Scientist: The target is 30S ribosomal protein S6 from Nitrososphaerota: MNIIFEVSTTNYDKDIEFVTNALEDLQKLCETENGFKFGKPVSRFGWTFFKLWITPNLHLKIDAEFSDMIKKAKGRKQNEKFTNFMSDFFASKECSVKLKITEED

The starting nanobody, numbered sequentially rather than by an antibody scheme, is: AVQLQASGGGFVQPGGSLRLSCAASGFTSSTPDMGWFRQAPGKEREFVSYIIGFLGRTYYADSVKGRFTISRDNSKNTVYLQMNSLRAEDTATYYCAKTNFLGNYDDESYYPYWGQGTQVTVSS

Predicted structure:
Amino acid sequence: MNIIFEVSTTNYDKDIEFVTNALEDLQKLCETENGFKFGKPVSRFGWTFFKLWITPNLHLKIDAEFSDMIKKAKGRKQNEKFTNFMSDFFASKECSVKLKITEED
Amino acid sequence: AVQLQASGGGFVQPGGSLRLSCAASGFTSSTPDMGWFRQAPGKEREFVSYIIGFLGRTYYADSVKGRFTISRDNSKNTVYLQMNSLRAEDTATYYCAKTNFLGNYDDESYYPYWGQGTQVTVSS
């Protein structure tokens, strides 16, 4: 199953570039490609929202490569830990987005 | 204002050790992604080491592998270069530099931010 994030930002033009580059770095570290895609952005009074799909292959490789860090991430459930790991990684790249797991596929 | 402050250089005998520090300020992140480069007199600046601060992944030039160790202290937004078994050919000005992305970490043209450098001199 894909991991689907709703990404929200107040600076889409900047943050989409940083999110893309950060995800490409993860793919390089995990030796994979074609592991993510974006949906079209939707703006609602000062905020922009877009979907981010993470393929099962990229998700599994990130889990394997960074297992210790994900286990230590905030959250009680595995999906919460993964979401917080990804959020912290994006923040480490000077990218201030909010992530929320969604069930819309 | 974004600043990188390199320190810890000095004079040391061959076989000795030094620890360089690079403190970052003005960034929103406390987990620095940083590299070290060096330039000896009359030579081109060359890559030494790089760390992805959040992930803790490290990279080294072949000439320093096994002798130099890059590390970080996220609580201080600081990166360190521990230099052991120093040789005369390690004499150079050492620069810290920052880029947020892994691609081309060994290419100085991909680094938008640079410190002023700290001198390391290895001599008898």
């Amino acid at each position: 199953m894909n991991i689907i994030f709703e990404v929200s930002t107040t600076n889409y033009d900047k943050d989409i570039e940083f999110v893309t580059n950060a995800l490409e770095d993860l793919q390089k570290l995990c030796e994979t490609e074609n592991g993510f895609k974006f949906g079209k952005p939707v703006s609602r009074f000062g905020w922009t929202f877009f979907k981010l799909w993470i393929t099962p292959n990229l998700h599994l490789k990130i889990d394997a490569e960074f297992s210790d860090m994900i286990k230590k991430a905030k959250g009680r459930k595995q999906n919460e830990k993964f979401t917080n790991f990804m959020s912290d990684f994006f923040a480490s790249k000077e990218c201030s987005v909010k992530l929320k797991i969604t069930e819309e596929d | 204002a974004v600043q990188l402050q390199a320190s810890g250089g000095g004079f040391v005998q061959p076989g000795g050790s030094l620890r360089l520090s690079c403190a970052a300020s003005g960034f929103t992140s406390s987990t620095p992604d940083m590299g070290w480069f060096r330039q000896a007199p009359g030579k081109e600046r060359e890559f030494v080491s790089y760390i992805i601060g959040f992930l803790g992944r490290t990279y080294y030039a072949d000439s320093v592998k096994g002798r130099f160790t890059i590390s970080r202290d996220n609580s201080k937004n600081t990166v360190y270069l521990q230099m052991n078994s120093l040789r005369a050919e390690d004499t150079a000005t050492y620069y810290c530099a920052k880029t947020n992305f892994l691609g081309n970490y060994d290419d100085e043209s991909y680094y938008p931010y640079w410190g002023q450098g700290t001198q390391v001199t290895v001599s008898s």

Colleague: All structures and outcomes here are a model's predictions, plausible but untested by experiment.

Scientist: The first trial makes T31N, D33K and G103I. In CDR1, T31 grazes target S92 and D33 forms a salt bridge with target K93. In CDR3, G103 brushes target D25 and K28. What happens?

Colleague: The variant is predicted to bind far worse, and the model cannot place it reliably. Lysine at 33 probably repels target K93, though the other replacements may contribute.

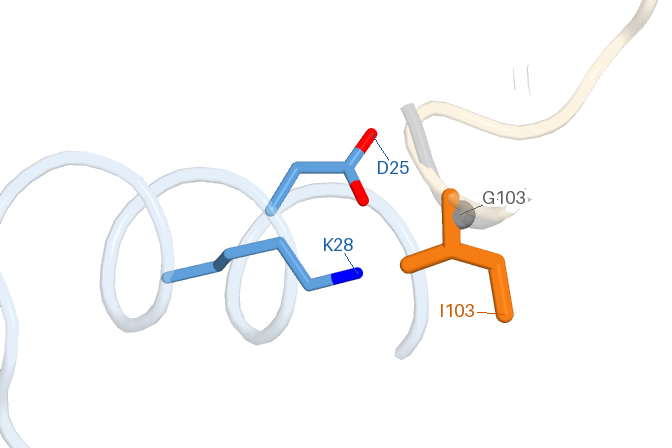
G103I near target D25 and K28, overlaid on the earlier pose, with the old residue gray, the new orange and the target's blue. Dashes in these pictures mark polar contacts in a single prediction; some don't hold up in repeat predictions, and the text doesn't count them.

Scientist: Back on the starting design, what about T31H, L55W and F101Y? L55 in CDR2 rests against target F66, M69, F85 and F89, and F101 in CDR3 against target F18, N21, D25 and K93.

Colleague: The modelled interface deteriorates sharply, leaving no dependable pose. Tryptophan may be too bulky for that hydrophobic patch, but its effect isn't isolated.

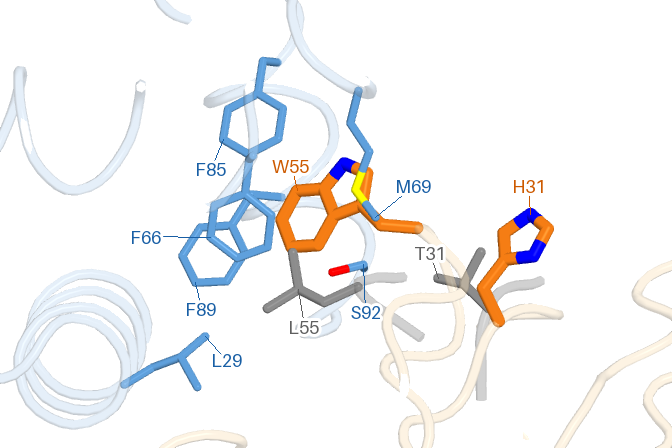
L55W and T31H with target F66, M69, F85, F89 and S92.

Scientist: And I52L, F101R and G103S? Two are at those CDR3 positions, while I52 in CDR2 contacts target L29.

Colleague: This is predicted to bind better and becomes the incumbent, the design that further replacements build on. L52 and S103 keep their predecessors' contacts, R101 packs only against target N21, and binder R57 loses a hydrogen bond to the backbone of target E65. These contacts don't explain the gain.

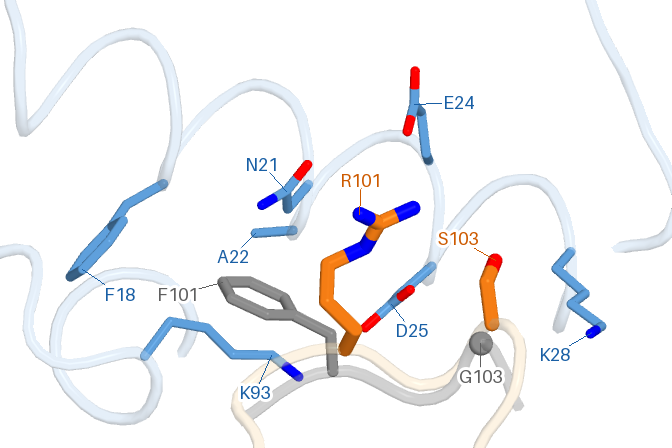
F101R and G103S with target N21, E24, D25 and K28.

Scientist: How do S29Y, D33K and L102Y fare? Like D33, S29 is in CDR1, where it touches target S92 and makes a backbone hydrogen bond with target E94. L102 in CDR3 lies against target D25, K28 and L29, with a backbone hydrogen bond to that aspartate.

Colleague: Binding is much less likely, by the model, and no pose is convincing. Both variants carrying D33K have done badly, which suggests the salt bridge to target K93 matters.

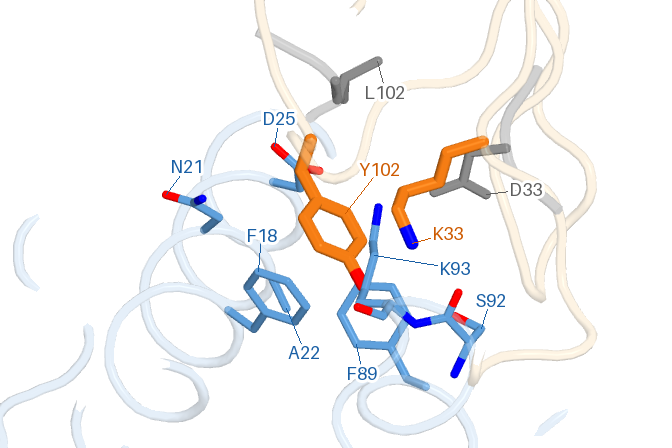
L102Y and D33K, overlaid on the earlier pose, with target D25, F89 and K93.

Scientist: Take F54Y, R57D and N104E. In CDR2, F54 sits against target M69, F85, D88, F89 and S92, and R57 pairs with target E65. N104 in CDR3 just reaches target K28.

Colleague: They are expected to reduce affinity greatly. Y54 keeps the same neighbours, but D57 loses the salt bridge and E104 finds no lasting partner, although binder D33 and N100 gain contact with target K93. Putting an acid near target E65 is a likely cost.

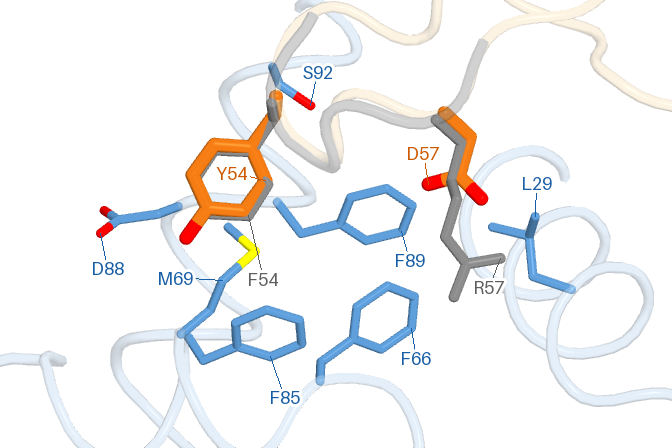
F54Y and R57D with target F66, M69, F85 and F89.

Scientist: What of S29K, S103T and N104D? S29 bonds to target E94, S103 skims target D25 and K28, and N104 skims that same lysine.

Colleague: Predicted binding is worse. K29 meets target A91 instead of S92 and E94, T103 stays marginal, and D104 has no stable contact. The lost backbone hydrogen bond may be responsible.

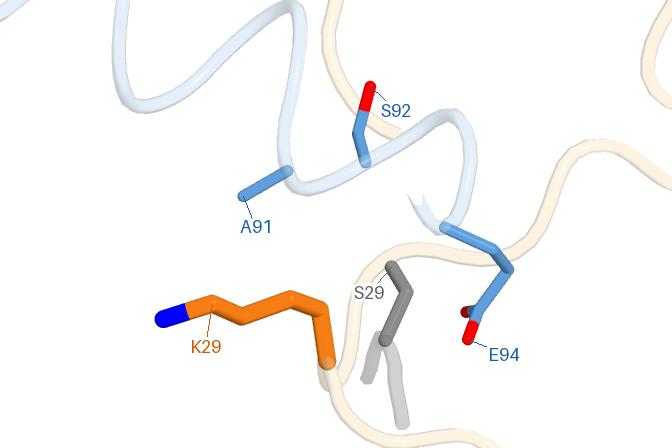
S29K with target A91, S92 and E94.

Scientist: Suppose the replacements are S29Y, L55M and N104P, changing the contacts with target E94, the hydrophobic patch and target K28, respectively.

Colleague: That nanobody is far less likely to bind, by the model, and its placement is uncertain. Tyrosine might disturb CDR1, or proline might distort CDR3, but the causes can't be separated.

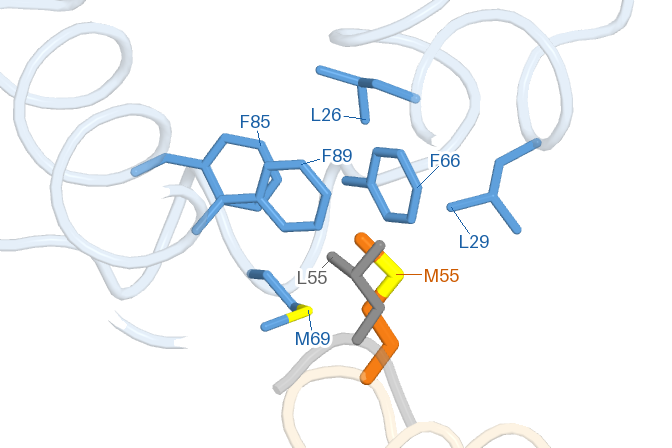
L55M with target L26, L29, F66, M69, F85 and F89.

Scientist: What do R101L and L102Y do? R101 currently touches target N21, and L102 spans target D25, K28 and L29.

Colleague: The modelled interface deteriorates. Both new residues retain those contacts, and binder S103 even gains a hydrogen bond to target D25, so the contacts offer no explanation. Removing a positive charge beside target E24 and D25 could be the cost.

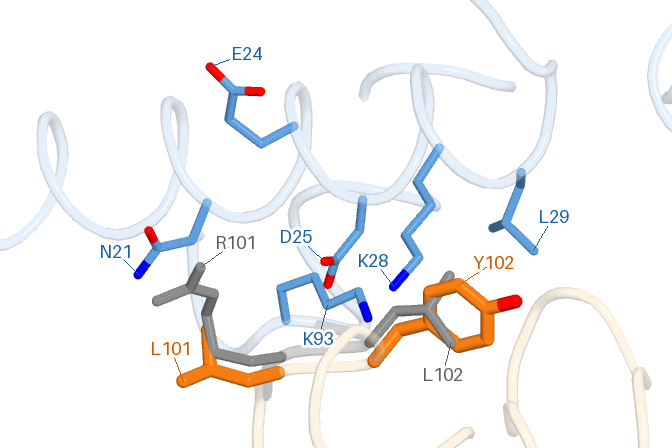
L102Y and R101L with target N21, E24, D25, K28 and L29.

Scientist: Consider D33E, R101S and L102Q, which alter the partner of target K93 and those same CDR3 contacts.

Colleague: A large drop in affinity is expected, with no trustworthy pose. Glutamate keeps the charge but reaches farther, so it may misalign the salt bridge, while CDR3 gives up both charge and hydrophobic surface.

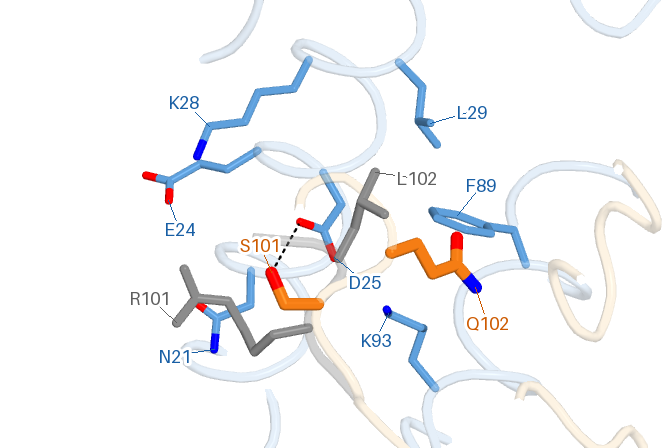
L102Q and R101S with target N21, D25, K28 and L29.

Scientist: And Y59G, R101L and L102S? Besides that CDR3 pair, this changes Y59 in CDR2, which lightly touches target L29.

Colleague: It is predicted to bind worse. G59 makes no lasting contact, L101 shifts toward target E17 and F18, and S102 only grazes target D25 and K93. Binder F27 and T28 lose hold of target E94, which pairs with binder K98 instead. Serine may be too small to anchor CDR3, letting the interface shift.

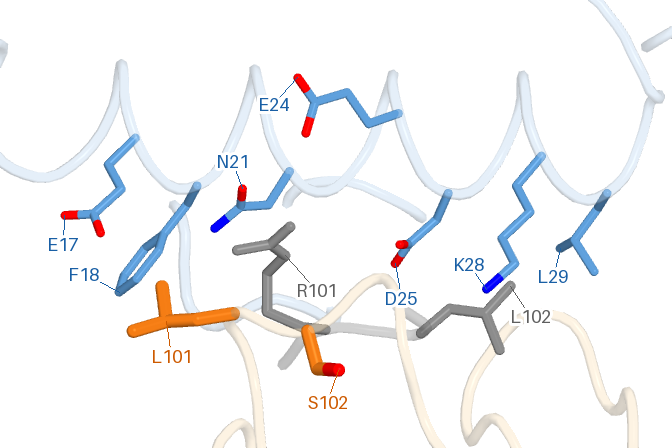
R101L and L102S with target E17, F18, N21 and D25.

Scientist: What follows from L52I, F54P and N100L? L52 touches target L29, F54 covers part of the hydrophobic patch, and N100 in CDR3 has a backbone hydrogen bond with target K93.

Colleague: The model finds binding far less likely and settles on no reliable arrangement. The starting design accommodates isoleucine at 52, so I suspect the other two, especially proline, which removes an aromatic ring and constrains the backbone.

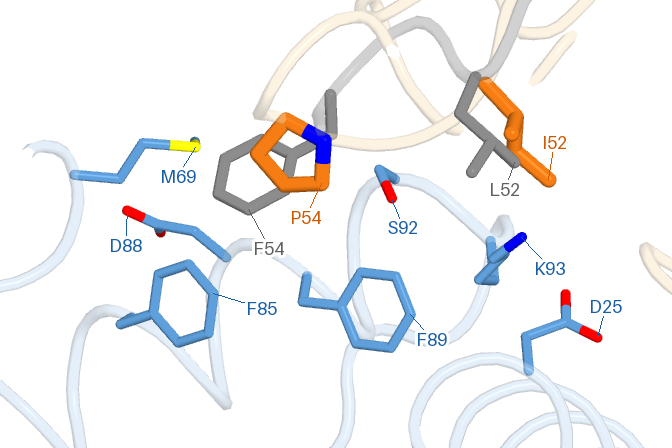
F54P and L52I, overlaid on the earlier pose, with target M69, F85, F89 and S92.

Scientist: How about F27E and L102R? F27 in CDR1 leans on target E94, and L102 on target D25, K28 and L29.

Colleague: Together they are expected to reduce affinity. R102 trades the leucine's contacts for a salt bridge with target E24, and E27 hardly reaches target E94. Binder K98 pairs with that E94, while binder N100 loses its bond to target K93. The new salt bridges apparently don't repay the lost packing and backbone bonds.

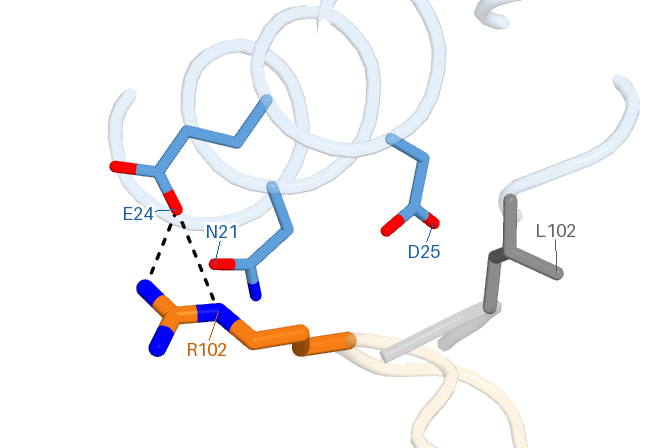
L102R with target N21, E24 and D25, the earlier binder overlaid on the new pose.

Scientist: Then L102Y and N104G, changing that leucine and the asparagine that brushes target K28?

Colleague: The modelled interface improves, and both replacements join the incumbent. Y102 preserves the leucine's contacts, and G104 has no steady partner. Binder R101 gains a hydrogen bond to target N21, plus packing and a salt bridge with target D25. Glycine's flexibility may help the loop settle, though neither replacement is isolated. Since tyrosine fits here, R101L looks the likelier culprit in their earlier pairing.

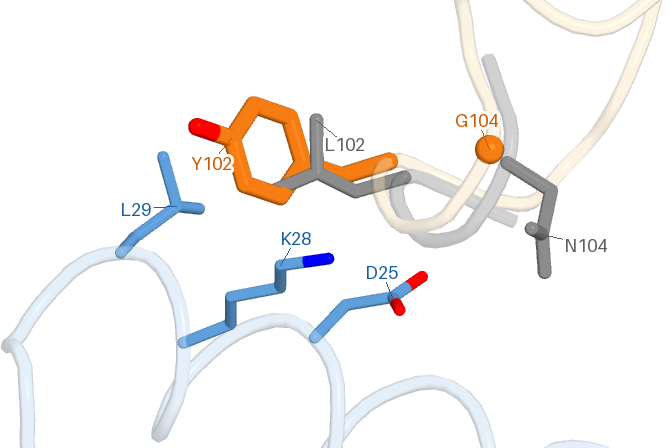
L102Y and N104G with target D25, K28 and L29.

Scientist: From there, what about R57Y and R101E? R57 contacts target F66 and pairs with target E65, while R101 bonds to target N21 and pairs with target E24 and D25.

Colleague: Predicted binding is much worse, with no credible pose. Both replacements remove a positive partner for the target's acids, and E101 probably adds repulsion.

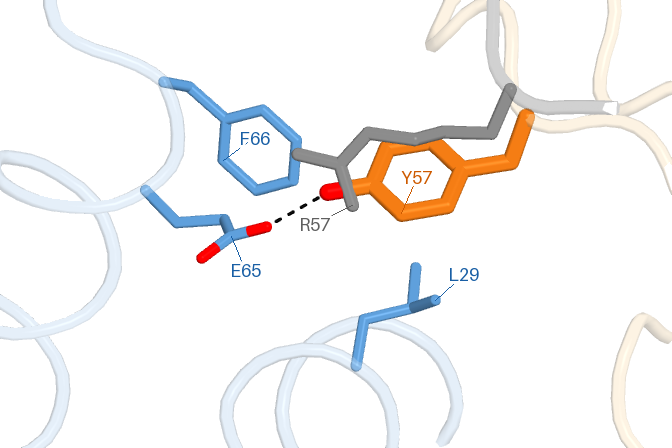
R57Y with target L29, E65 and F66.

Scientist: And F27R, F54V and R57Y? The old residues contact target E94, the hydrophobic patch, and target E65 and F66, respectively.

Colleague: By the model, this variant is far less likely to bind, and it cannot be positioned with confidence. Valine probably covers too little of the patch, and tyrosine cannot replace the salt bridge, but their shares of the loss are unknown.

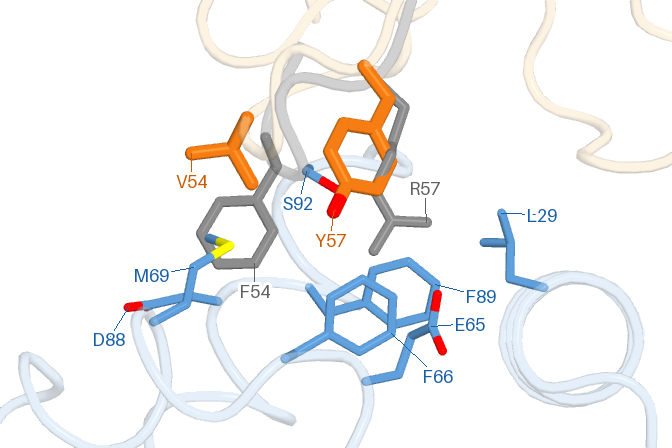
R57Y and F54V, overlaid on the earlier pose, with target E65, F66, M69 and F89.

Scientist: What happens with F54Y, R57N and R101Q? These change the ring on the patch and both arginines that pair with target acids.

Colleague: The modelled interface deteriorates severely. Y54 again keeps the ring's contacts, but N57 only skims target L29 and F66, and Q101 target N21 and D25. Neutral amides seem poor substitutes for the arginines, although a penalty from the tyrosine hydroxyl can't be excluded.

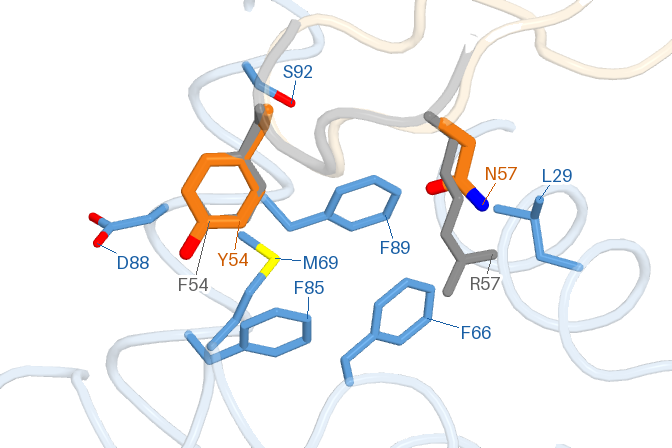
F54Y and R57N with target L29, F66, M69, F85 and F89.

Scientist: What about T31D, L55F and G56R? T31 grazes target S92, L55 rests on target F66, M69, F85 and F89, and its CDR2 neighbour G56 has no regular contact.

Colleague: They are expected to enhance affinity, and all are kept. F55 holds the leucine's contacts and also reaches target L26 and L29, while D31 and R56 make no persistent contact. A flat ring plausibly fills the hydrophobic patch better, though the charge changes could contribute.

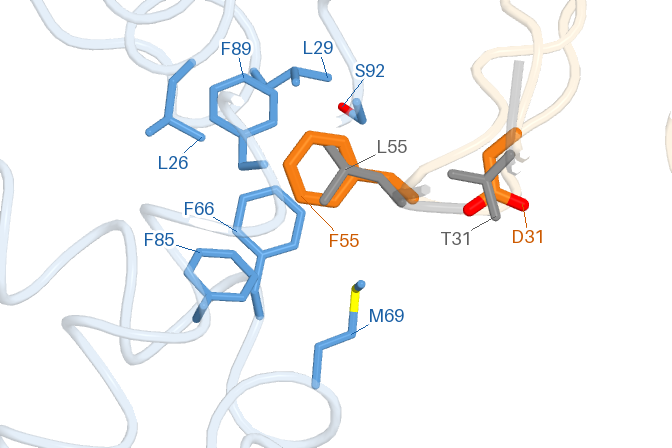
L55F and T31D with target L26, L29, F66, M69, F85, F89 and S92.

Scientist: Which design is best overall?

Colleague: That incumbent, which is predicted to bind far better than the start and has a confidently modelled interface. It carries T31D, I52L, L55F, G56R, F101R, L102Y, G103S and N104G: AVQLQASGGGFVQPGGSLRLSCAASGFTSSDPDMGWFRQAPGKEREFVSYILGFFRRTYYADSVKGRFTISRDNSKNTVYLQMNSLRAEDTATYYCAKTNRYSGYDDESYYPYWGQGTQVTVSS

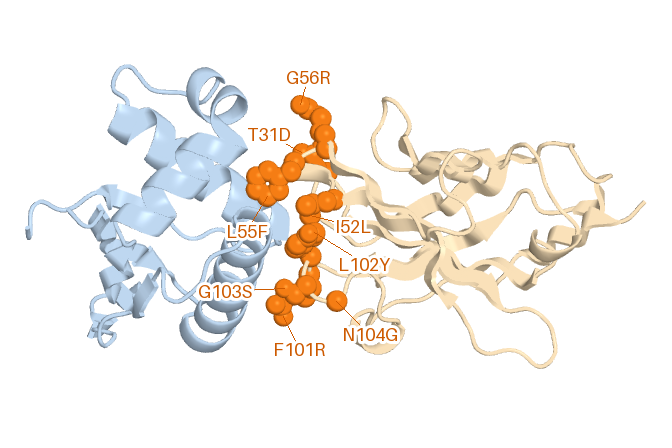
The final complex, with the target pale blue, the binder pale orange and side chains that differ from the start as orange spheres.

Scientist: So what does this target want from a binder?

Colleague: The predictions favor a hydrophobic centre surrounded by matched charges. Phenylalanines at binder 54 and 55 cover the helical patch around target F66, M69, F85 and F89, with leucine at 52 against target L29. Around them, binder D33 pairs with target K93, binder R57 with target E65, and binder R101 with target D25.

In CDR3, they favor tyrosine or leucine at 102, lying across target D25, K28 and L29, followed by small residues: serine at 103, which hydrogen-bonds to target D25, and glycine at 104. Backbone hydrogen bonds tie binder T28 and S29 to target E94, and binder N100 to target K93.

Because the replacements come in groups, individual preferences are inferences. Still, the predictions argue against reversing or neutralizing the paired charges, enlarging binder 29, removing the aromatic ring at 54, using tryptophan at 55, or putting serine, glutamine or arginine at 102.